# Refining a minibinder against a bAvd-like domain-containing protein

Target, a bAvd-like domain-containing protein from the Parcubacteria group: MARYDHTPIFQKAYILTVNVYKATSNFKREYKYTLGEKTKLLCNDLLDLIVVVNSAENKLELLEKLNNKLETLRIHLRLAFDLKAISRGQLGELNRQIEEIGRQIGGWQKWAHR

Starting binder, 70 residues: GISKEDKLDFLFELREASSKIYNAGWDAILAAGDDDDDDDEELNAAIDIVDSVKKAISDAIDELINEVLQ

A model of the two together, with the target as the first chain:
């Protein structure tokens, strides 16, 4: 029973990752191996960081890196929408998922400051 | 006086409230439009407003948290 895969933040980040892979799989060739690839790699980095944060003694610096990765992901998704690679509905749903992960990071930050 | 822990609790509660505002903004945007209208100028402006409000609140809360942690 691995502790990281039972945390809400990991479960939500995994769902987000699957949804980003699905959304980018339909990109035009122009964007697929550039924007699409980078967006998927950001999601992979998020999952990797969550695993490390879960076991880290000093979480605060890693939680700030997680927040920075989430913000970078928002920027990439907005660019994808502006390029019409994803729809407004896709942007909204993905941003909601990112916001929920941000809420989970905030909970961890609050706990770590105590 | 107000403890450091109580100040942080308040600021994290404000962050939680800001998330509800952000999600409500997106709910309104999606209710007002269709995917076929990706070029809707009013809806795109609404996205910019929702993003700007989120960033302004987040930046203010982060700054106040950093002041408490000094």
């Amino acid at each position: 029973m691995a502790r990281y895969d039972h945390t809400p933040i990991f479960q939500k980040a995994y769902i987000l990752t699957v949804n980003v892979y699905k959304a980018t799989s339909n990109f035009k060739r122009e964007y697929k191996y550039t924007l699409g690839e980078k967006t998927k790699l950001l999601c992979n980095d998020l999952l990797d960081l969550i695993v490390v944060v879960n076991s880290a003694e000093n979480k605060l610096e890693l939680l700030e890196k997680l927040n920075n990765k989430l913000e970078t992901l928002r920027i990439h998704l907005r660019l994808a929408f502006d390029l019409k690679a994803i729809s407004r509905g896709q942007l909204g749903e993905l941003n909601r998922q990112i916001e929920e992960i941000g809420r989970q990071i905030g909970g961890w930050q609050k706990w770590a400051h105590r | 006086g107000i403890s450091k822990e109580d100040k942080l609790d308040f600021l994290f509660e404000l962050r939680e409230a800001s998330s509800k505002i952000y999600n409500a903004g997106w709910d309104a945007i999606l209710a007002a439009g269709d995917d076929d209208d990706d070029d809707d100028e009013e809806l795109n402006a609404a996205i910019d407003i929702v993003d700007s409000v989120k960033k302004a609140i987040s930046d203010a809360i982060d700054e106040l948290i950093n002041e408490v942690l000094q």

The binder lays two helices and an acidic connecting loop against a largely helical, positively charged site. Its first helix runs from target His113 and Lys110, past Arg103 and Glu99, to Leu91 and Gly92. The loop sits by target Lys84 and Arg88, and the second helix faces target Phe81, Arg78 and Arg74.

All structures and outcomes here are computed predictions, not laboratory measurements. Each design is built from and compared with the best so far, called the parent.

## Design 1: D38N + D51Y

Predicted binding is essentially unchanged. Loop residue Asn38 hydrogen-bonds to the target backbone at Phe81 and Ile86 instead of Arg88. In the second helix, Tyr51 trades a salt bridge with target Arg78 for packing against it and a hydrogen bond to target Asn95. The exchanges may roughly cancel, and the starting design remains the parent.

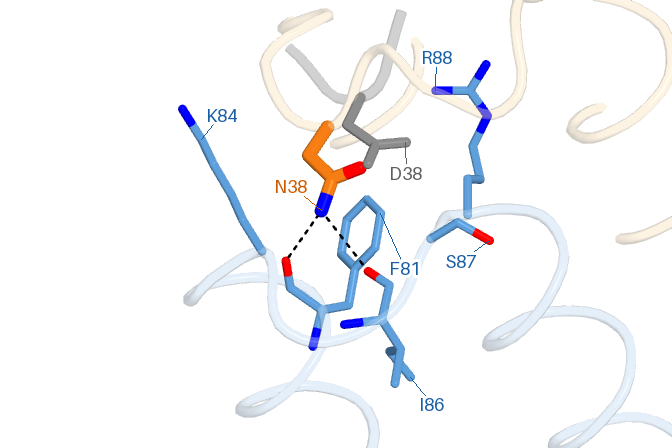
D38N near target Phe81, Lys84, Ile86 and Arg88, with the old side chain gray, the new one orange and target residues blue. Each close-up shows one of several predicted models, with close polar atoms joined by dashes; the text goes by what most predictions agree on, which may be fewer bonds.

## Design 2: E5W + F12T

Predicted affinity falls. Near the start of the first helix, Trp5 gains packing but cannot keep the salt bridge to target Arg114. Phe12 lay across target Gly106, Gln109 and Lys110, whereas the small Thr12 only grazes Lys110. Either loss could matter, and neither change is kept.

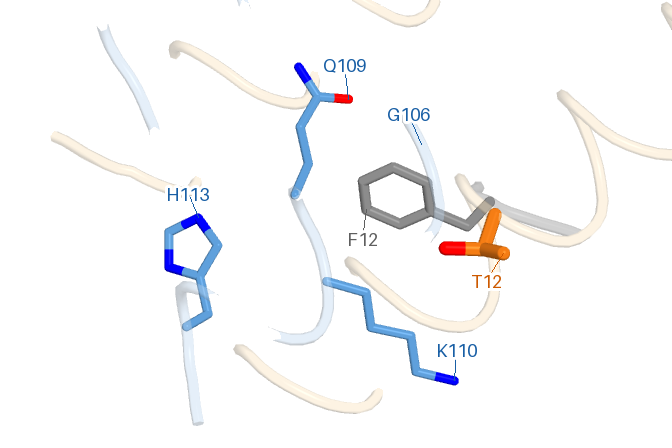
F12T with target Gly106, Gln109, Lys110 and His113.

## Design 3: L30D + D51Y + L69R

The design ranks about level with the parent, which stays. Asp30 replaces packing on target Arg88 with a salt bridge to target Arg96, while Arg69 loses the contact with target His113. Tyr51 fits among target Arg74, Arg78 and Asn95, but the binder's loop loses hydrogen bonds to Arg88, possibly offsetting any gain.

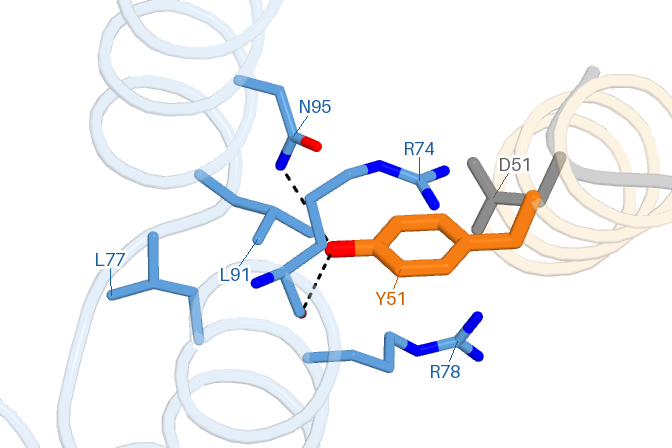
D51Y among target Arg74, Arg78, Leu91 and Asn95.

## Design 4: E16L + Y22L + N44F

The predicted effect is negative. Leu16 packs against target Arg103 but cannot pair with its charge. Leu22 still touches target Glu99, yet has no hydroxyl for the hydrogen bonds tyrosine made to target Arg74 and Asn95. Phe44 meets target Phe81, as asparagine did. The binder also shifts position, which makes the cause hard to locate. The changes are dropped.

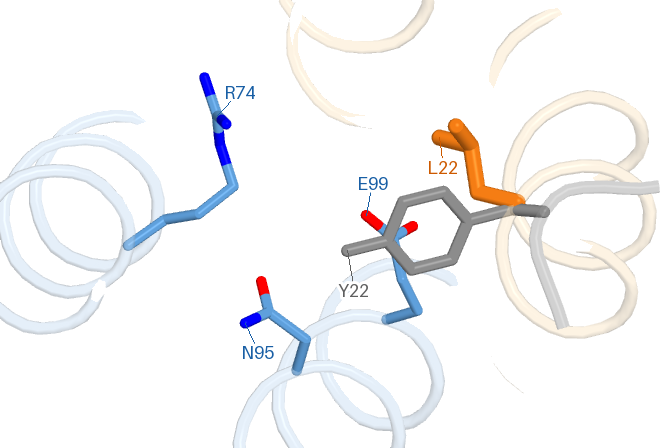
Y22L beside target Arg74, Asn95 and Glu99.

## Design 5: I47V + D51Y + S58K

Predicted affinity holds about steady, so the parent stays. Val47 keeps isoleucine's contacts with target Phe81 and Arg88 and adds Arg78. Tyr51 packs broadly, now reaching target Leu91, while Lys58 only brushes the target. Binder Tyr22, Leu30 and Asp38 each lose a contact, which may balance these additions.

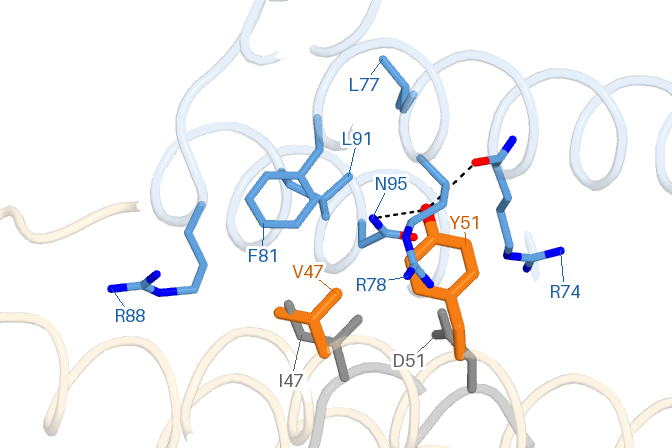
D51Y and I47V with target Arg74, Arg78, Phe81, Arg88, Leu91 and Asn95.

## Design 6: E5L + L8F + S19A + D51S

This design ranks worse and is set aside. Leu5 and Ser51 give up salt bridges to target Arg114 and Arg78, and Ala19 lacks the hydroxyl that bonded to target Glu99. Phe8 newly reaches target Leu60, but that apparently does not repay the lost polar contacts.

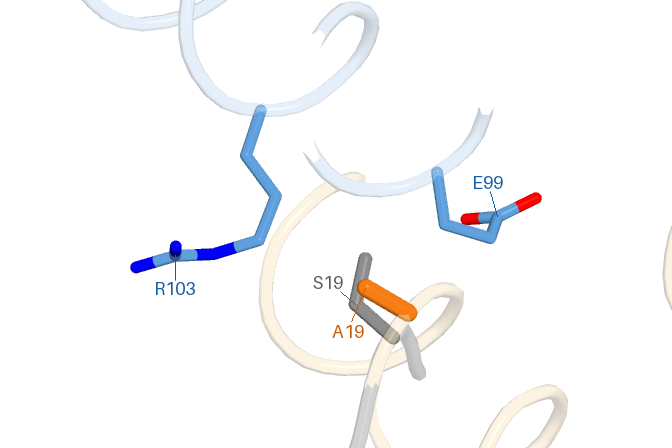
S19A facing target Glu99 and Arg103.

## Design 7: Y22V + W26F + N44E

Predicted affinity falls sharply. Val22 is short and nonpolar, and loses the hydrogen bonds to target Arg74 and Asn95. Phe26 touches target Asn95 but leaves Leu91 and Gly92, which tryptophan covered. Glu44 gains a salt bridge to target Lys84. Shrinking two central aromatic residues is a plausible cause of the drop, and the parent stands.

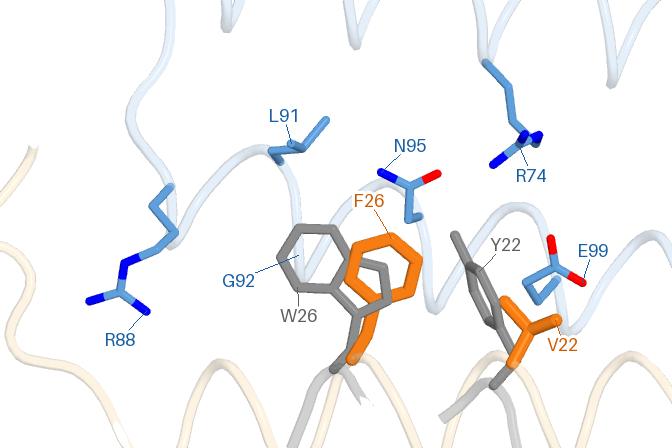
W26F and Y22V with target Arg74, Leu91, Gly92, Asn95 and Glu99.

## Design 8: R15Y + D27A + D40L + L69V

Predicted binding is greatly reduced, and the changes are discarded. In the parent, Arg15 hydrogen-bonds to target Gln109, Asp27 pairs with target Arg96, Asp40 grazes target Arg88 and Leu69 rests on target His113. The variant has no reliable modelled placement, so its contacts cannot explain the result.

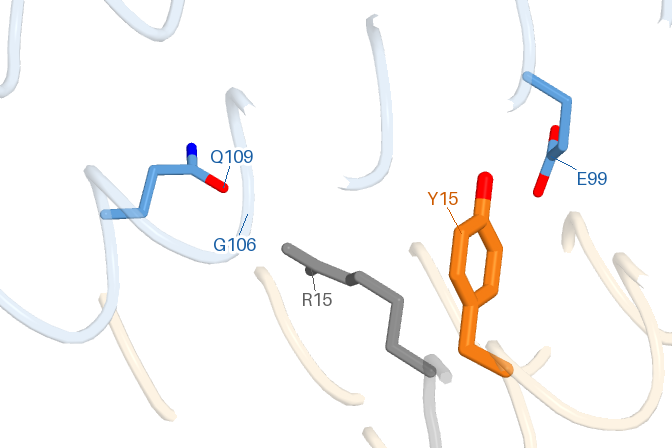
R15Y overlaid on the parent's pose, near target Glu99, Gly106 and Gln109.

## Design 9: I29F + D37L

The predicted effect is strongly negative, so the parent stays. Both original residues engage target Arg88, Ile29 by packing and Asp37 through a backbone hydrogen bond. A bulkier ring or a less acidic loop might disturb this corner, but the variant's position is too uncertain to tell.

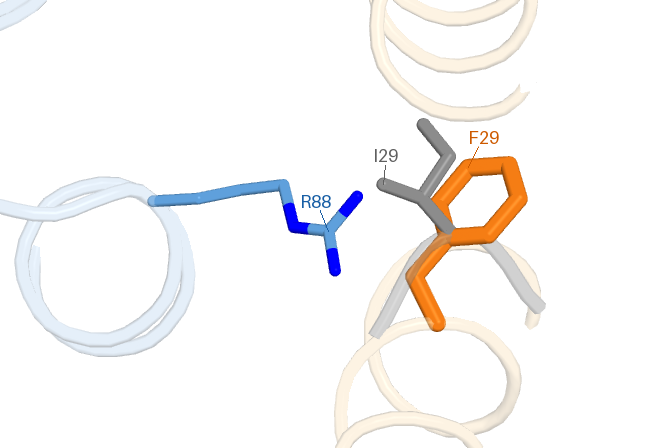
I29F next to target Arg88.

## Design 10: N23T + A45E + S58K

Predicted affinity rises. Asn23 hardly reached the target, whereas Thr23 hydrogen-bonds to target Arg103, which loses its salt bridge with binder Glu16. Lys58 packs against target Glu71, and Glu45 makes no lasting contact. Binder Asp6 and Asp9 also gain polar contacts with target Arg114 and His113, respectively. The benefit may be spread along the interface, and all three changes pass into the new parent.

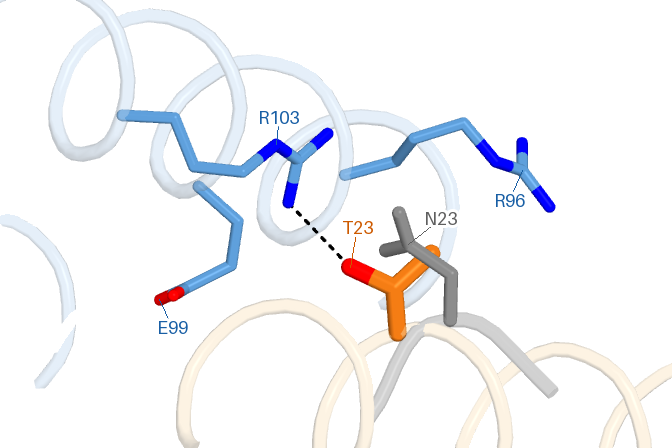
N23T near target Arg96, Glu99 and Arg103.

## Design 11: D9E + E13I + W26F + L43A

Predicted affinity is much lower. Glu9 keeps aspartate's charge but loses its bonds to target His113 and Arg114, suggesting that length matters here. Ile13 no longer touches target Lys110. Phe26 holds target Leu91 and Gly92 but loses Arg88, which Ala43 still contacts. None of the changes is kept.

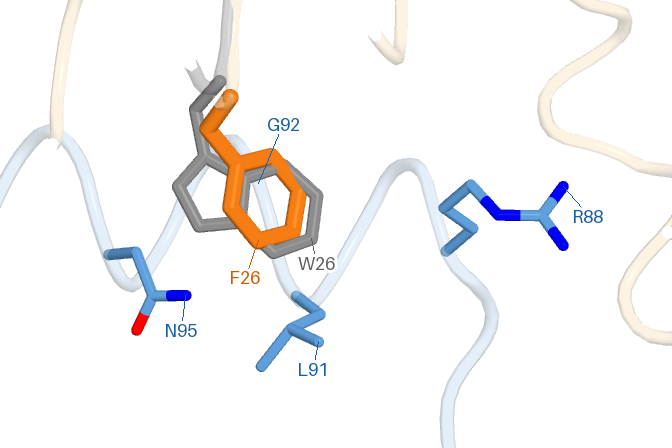
W26F with target Arg88, Leu91, Gly92 and Asn95.

## Design 12: L8T + Y22H + D35M + D48Q

The design ranks worse, leaving design 10 as the parent. His22 hydrogen-bonds to target Glu99 instead of Asn95 and falls short of target Arg74. Gln48 reduces a salt bridge with target Arg78 to a neutral hydrogen bond, probably a poorer match for arginine. Thr8 still touches target His113, and loop residue Met35 finds no partner.

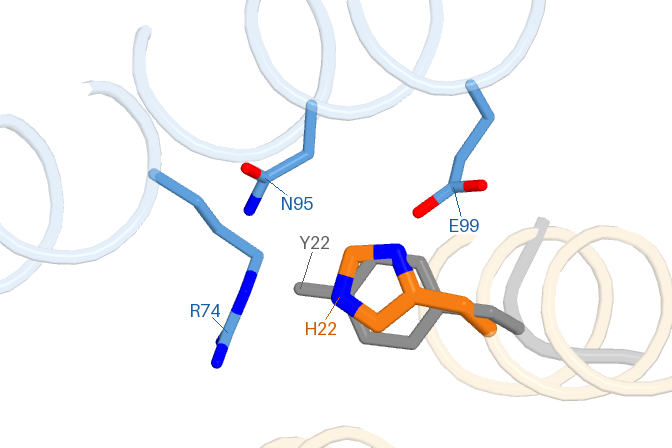
Y22H beside target Arg74, Asn95 and Glu99.

## Design 13: E13S + L30F + D51G

Predicted binding is reduced, and the parent stays. Ser13 hydrogen-bonds to target Lys110, and Phe30 moves from target Arg88 toward Gly89. Gly51 gives up salt bridges to target Arg74 and Arg78 and puts nothing in their place. Glycine also tends to destabilize helices, making it a reasonable suspect.

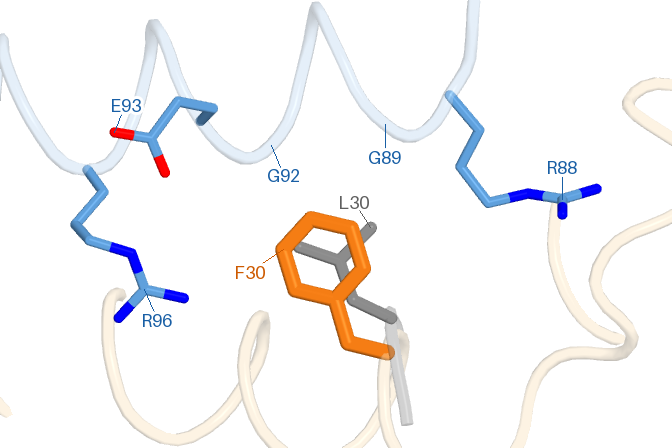
L30F near target Arg88, Gly89, Gly92 and Arg96.

## Design 14: E5N + F12N + L30M + I47V

Predicted affinity falls. Phe12 spanned target Leu60, Gln109, Lys110 and His113, but Asn12 keeps only Lys110, and nearby Asn5 scarcely touches the target. Met30 trades target Arg88 and Gly92 for Gly89, and Val47 loses target Phe81. As in design 2, replacing the ring at position 12 may leave this patch poorly covered. The changes are dropped.

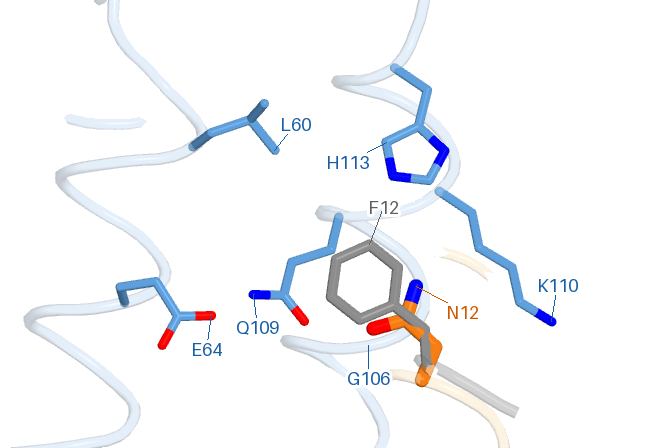
F12N with target Leu60, Gln109, Lys110 and His113.

## Design 15: S19T + K20E + Y22K

This combination ranks far worse and is not carried forward. Thr19 has a hydroxyl, yet loses serine's hydrogen bonds to target Glu99 and Arg103. Glu20 barely reaches Arg103 despite its complementary charge. Lys22 pairs with target Glu99 but gives up Arg74 and Asn95. One new salt bridge seems a poor substitute for these close-fitting contacts.

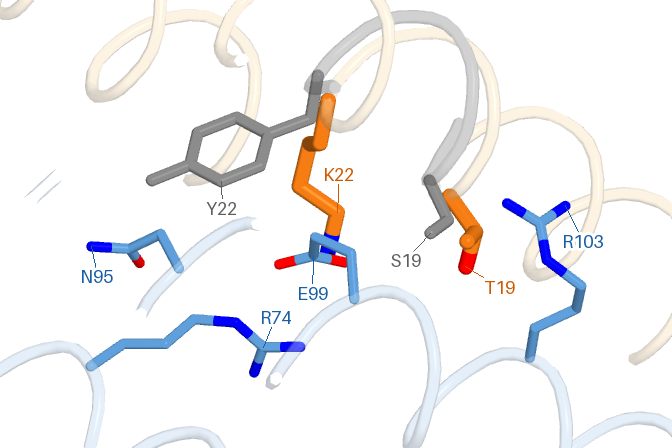
Y22K and S19T facing target Arg74, Asn95, Glu99 and Arg103.

## Design 16: E13D + D51Y

Predicted binding is improved. The shorter Asp13 forms a salt bridge with target Lys110, where glutamate only packed, although binder Glu16 loses its own bridge to that lysine. Tyr51 replaces salt bridges with packing on target Arg74, Arg78 and Asn95, plus hydrogen bonds to Asn95 and the Arg74 backbone. A flat ring suits arginine's long side chain.

Earlier designs with D51Y were neutral, so the gain may depend on Asp13 or the altered parent. Both changes enter the new parent.

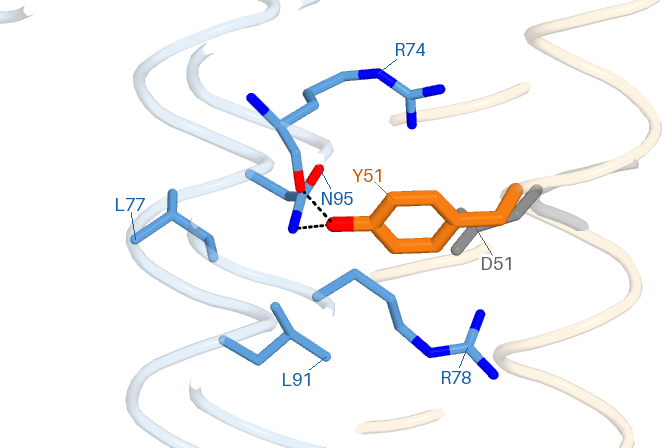
D51Y with target Arg74, Arg78, Leu91 and Asn95.

## Design 17: F12Y + E16M + I47V + K55D

The predicted effect is positive. Tyr12 keeps a ring against target Gln109, Lys110 and His113, though it loses Leu60. Flexible Met16 extends from target Arg103 across Gly106 and Gly107, whose lack of side chains leaves room to pack. Asp55 forms a salt bridge with target Arg74, despite lying near the like-charged Glu71, and Val47 keeps all its predecessor's contacts except target Leu91. The individual contributions cannot be separated, and this design becomes the parent.

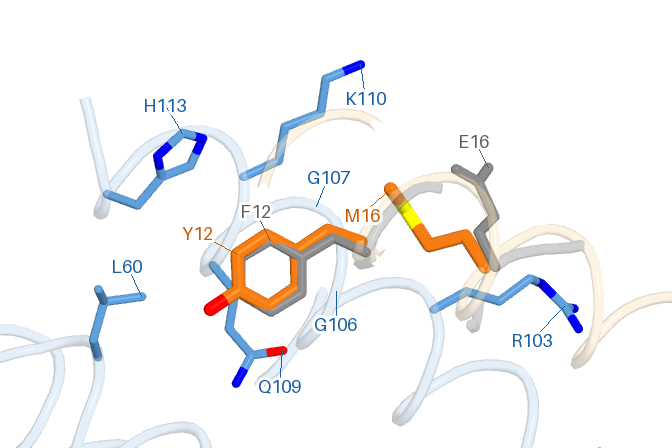
F12Y and E16M along target Arg103, Gly106, Gly107, Gln109, Lys110 and His113.

## Design 18: Y12M + S19K + D35E

Predicted affinity is lower. Met12 loses target Lys110, and Glu35 makes no stable contact. Lys19 forms a salt bridge with target Glu99, but serine's hydrogen bonds to Glu99 and Arg103 disappear. Binder Met16 and Thr23 also lose target Arg103, suggesting that the long lysine disturbs its neighbours. The parent stays.

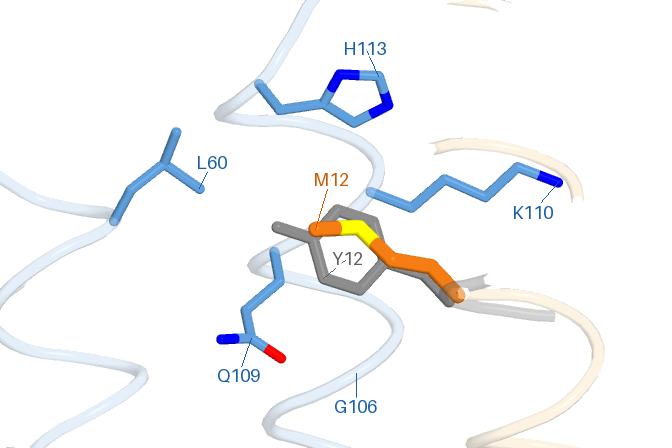
Y12M with target Leu60, Gln109, Lys110 and His113.

## What this target wants from a binder

Design 17 is the best overall, with a confidently modelled interface and much higher predicted affinity than the start. It carries F12Y + E13D + E16M + N23T + A45E + I47V + D51Y + K55D + S58K.

Final binder: GISKEDKLDFLYDLRMASSKIYTAGWDAILAAGDDDDDDDEELNEAVDIVYSVKDAIKDAIDELINEVLQ

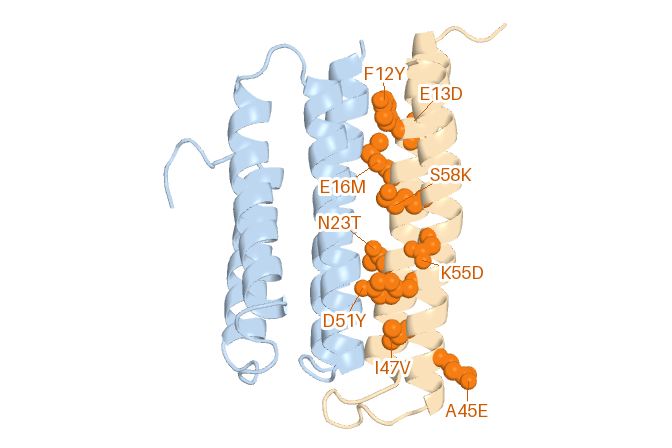
The final complex, with the target pale blue, the binder pale orange and side chains that differ from the start as orange spheres.

No change was tested alone, so the lessons are inferences. The predictions favor aromatic residues along the binder's face: phenylalanine or tyrosine at position 12 against target Gln109, Lys110 and His113, Tyr22 by target Glu99, and Trp26 over target Leu91 and Gly92. Tyr51 fits against target Arg74, Arg78 and Asn95, although aspartate also serves there.

Around target Glu99 and Arg103, they favor the small hydroxyl side chains of binder Ser19 and Thr23, with Met16 covering the nearby target glycines. Binder Asp13, Asp27, Asp39, Asp48 and Asp55 complement target Lys110, Arg96, Lys84, Arg78 and Arg74, respectively. Target Arg88 is held by the acidic loop and the aliphatic binder residues Ile29, Leu43 and Val47.

The predictions argue against removing the ring at binder position 12, replacing Ser19, Tyr22 or Trp26, or cutting position 51 down to serine or glycine. Every design that did so ranks worse, even when it gains a salt bridge.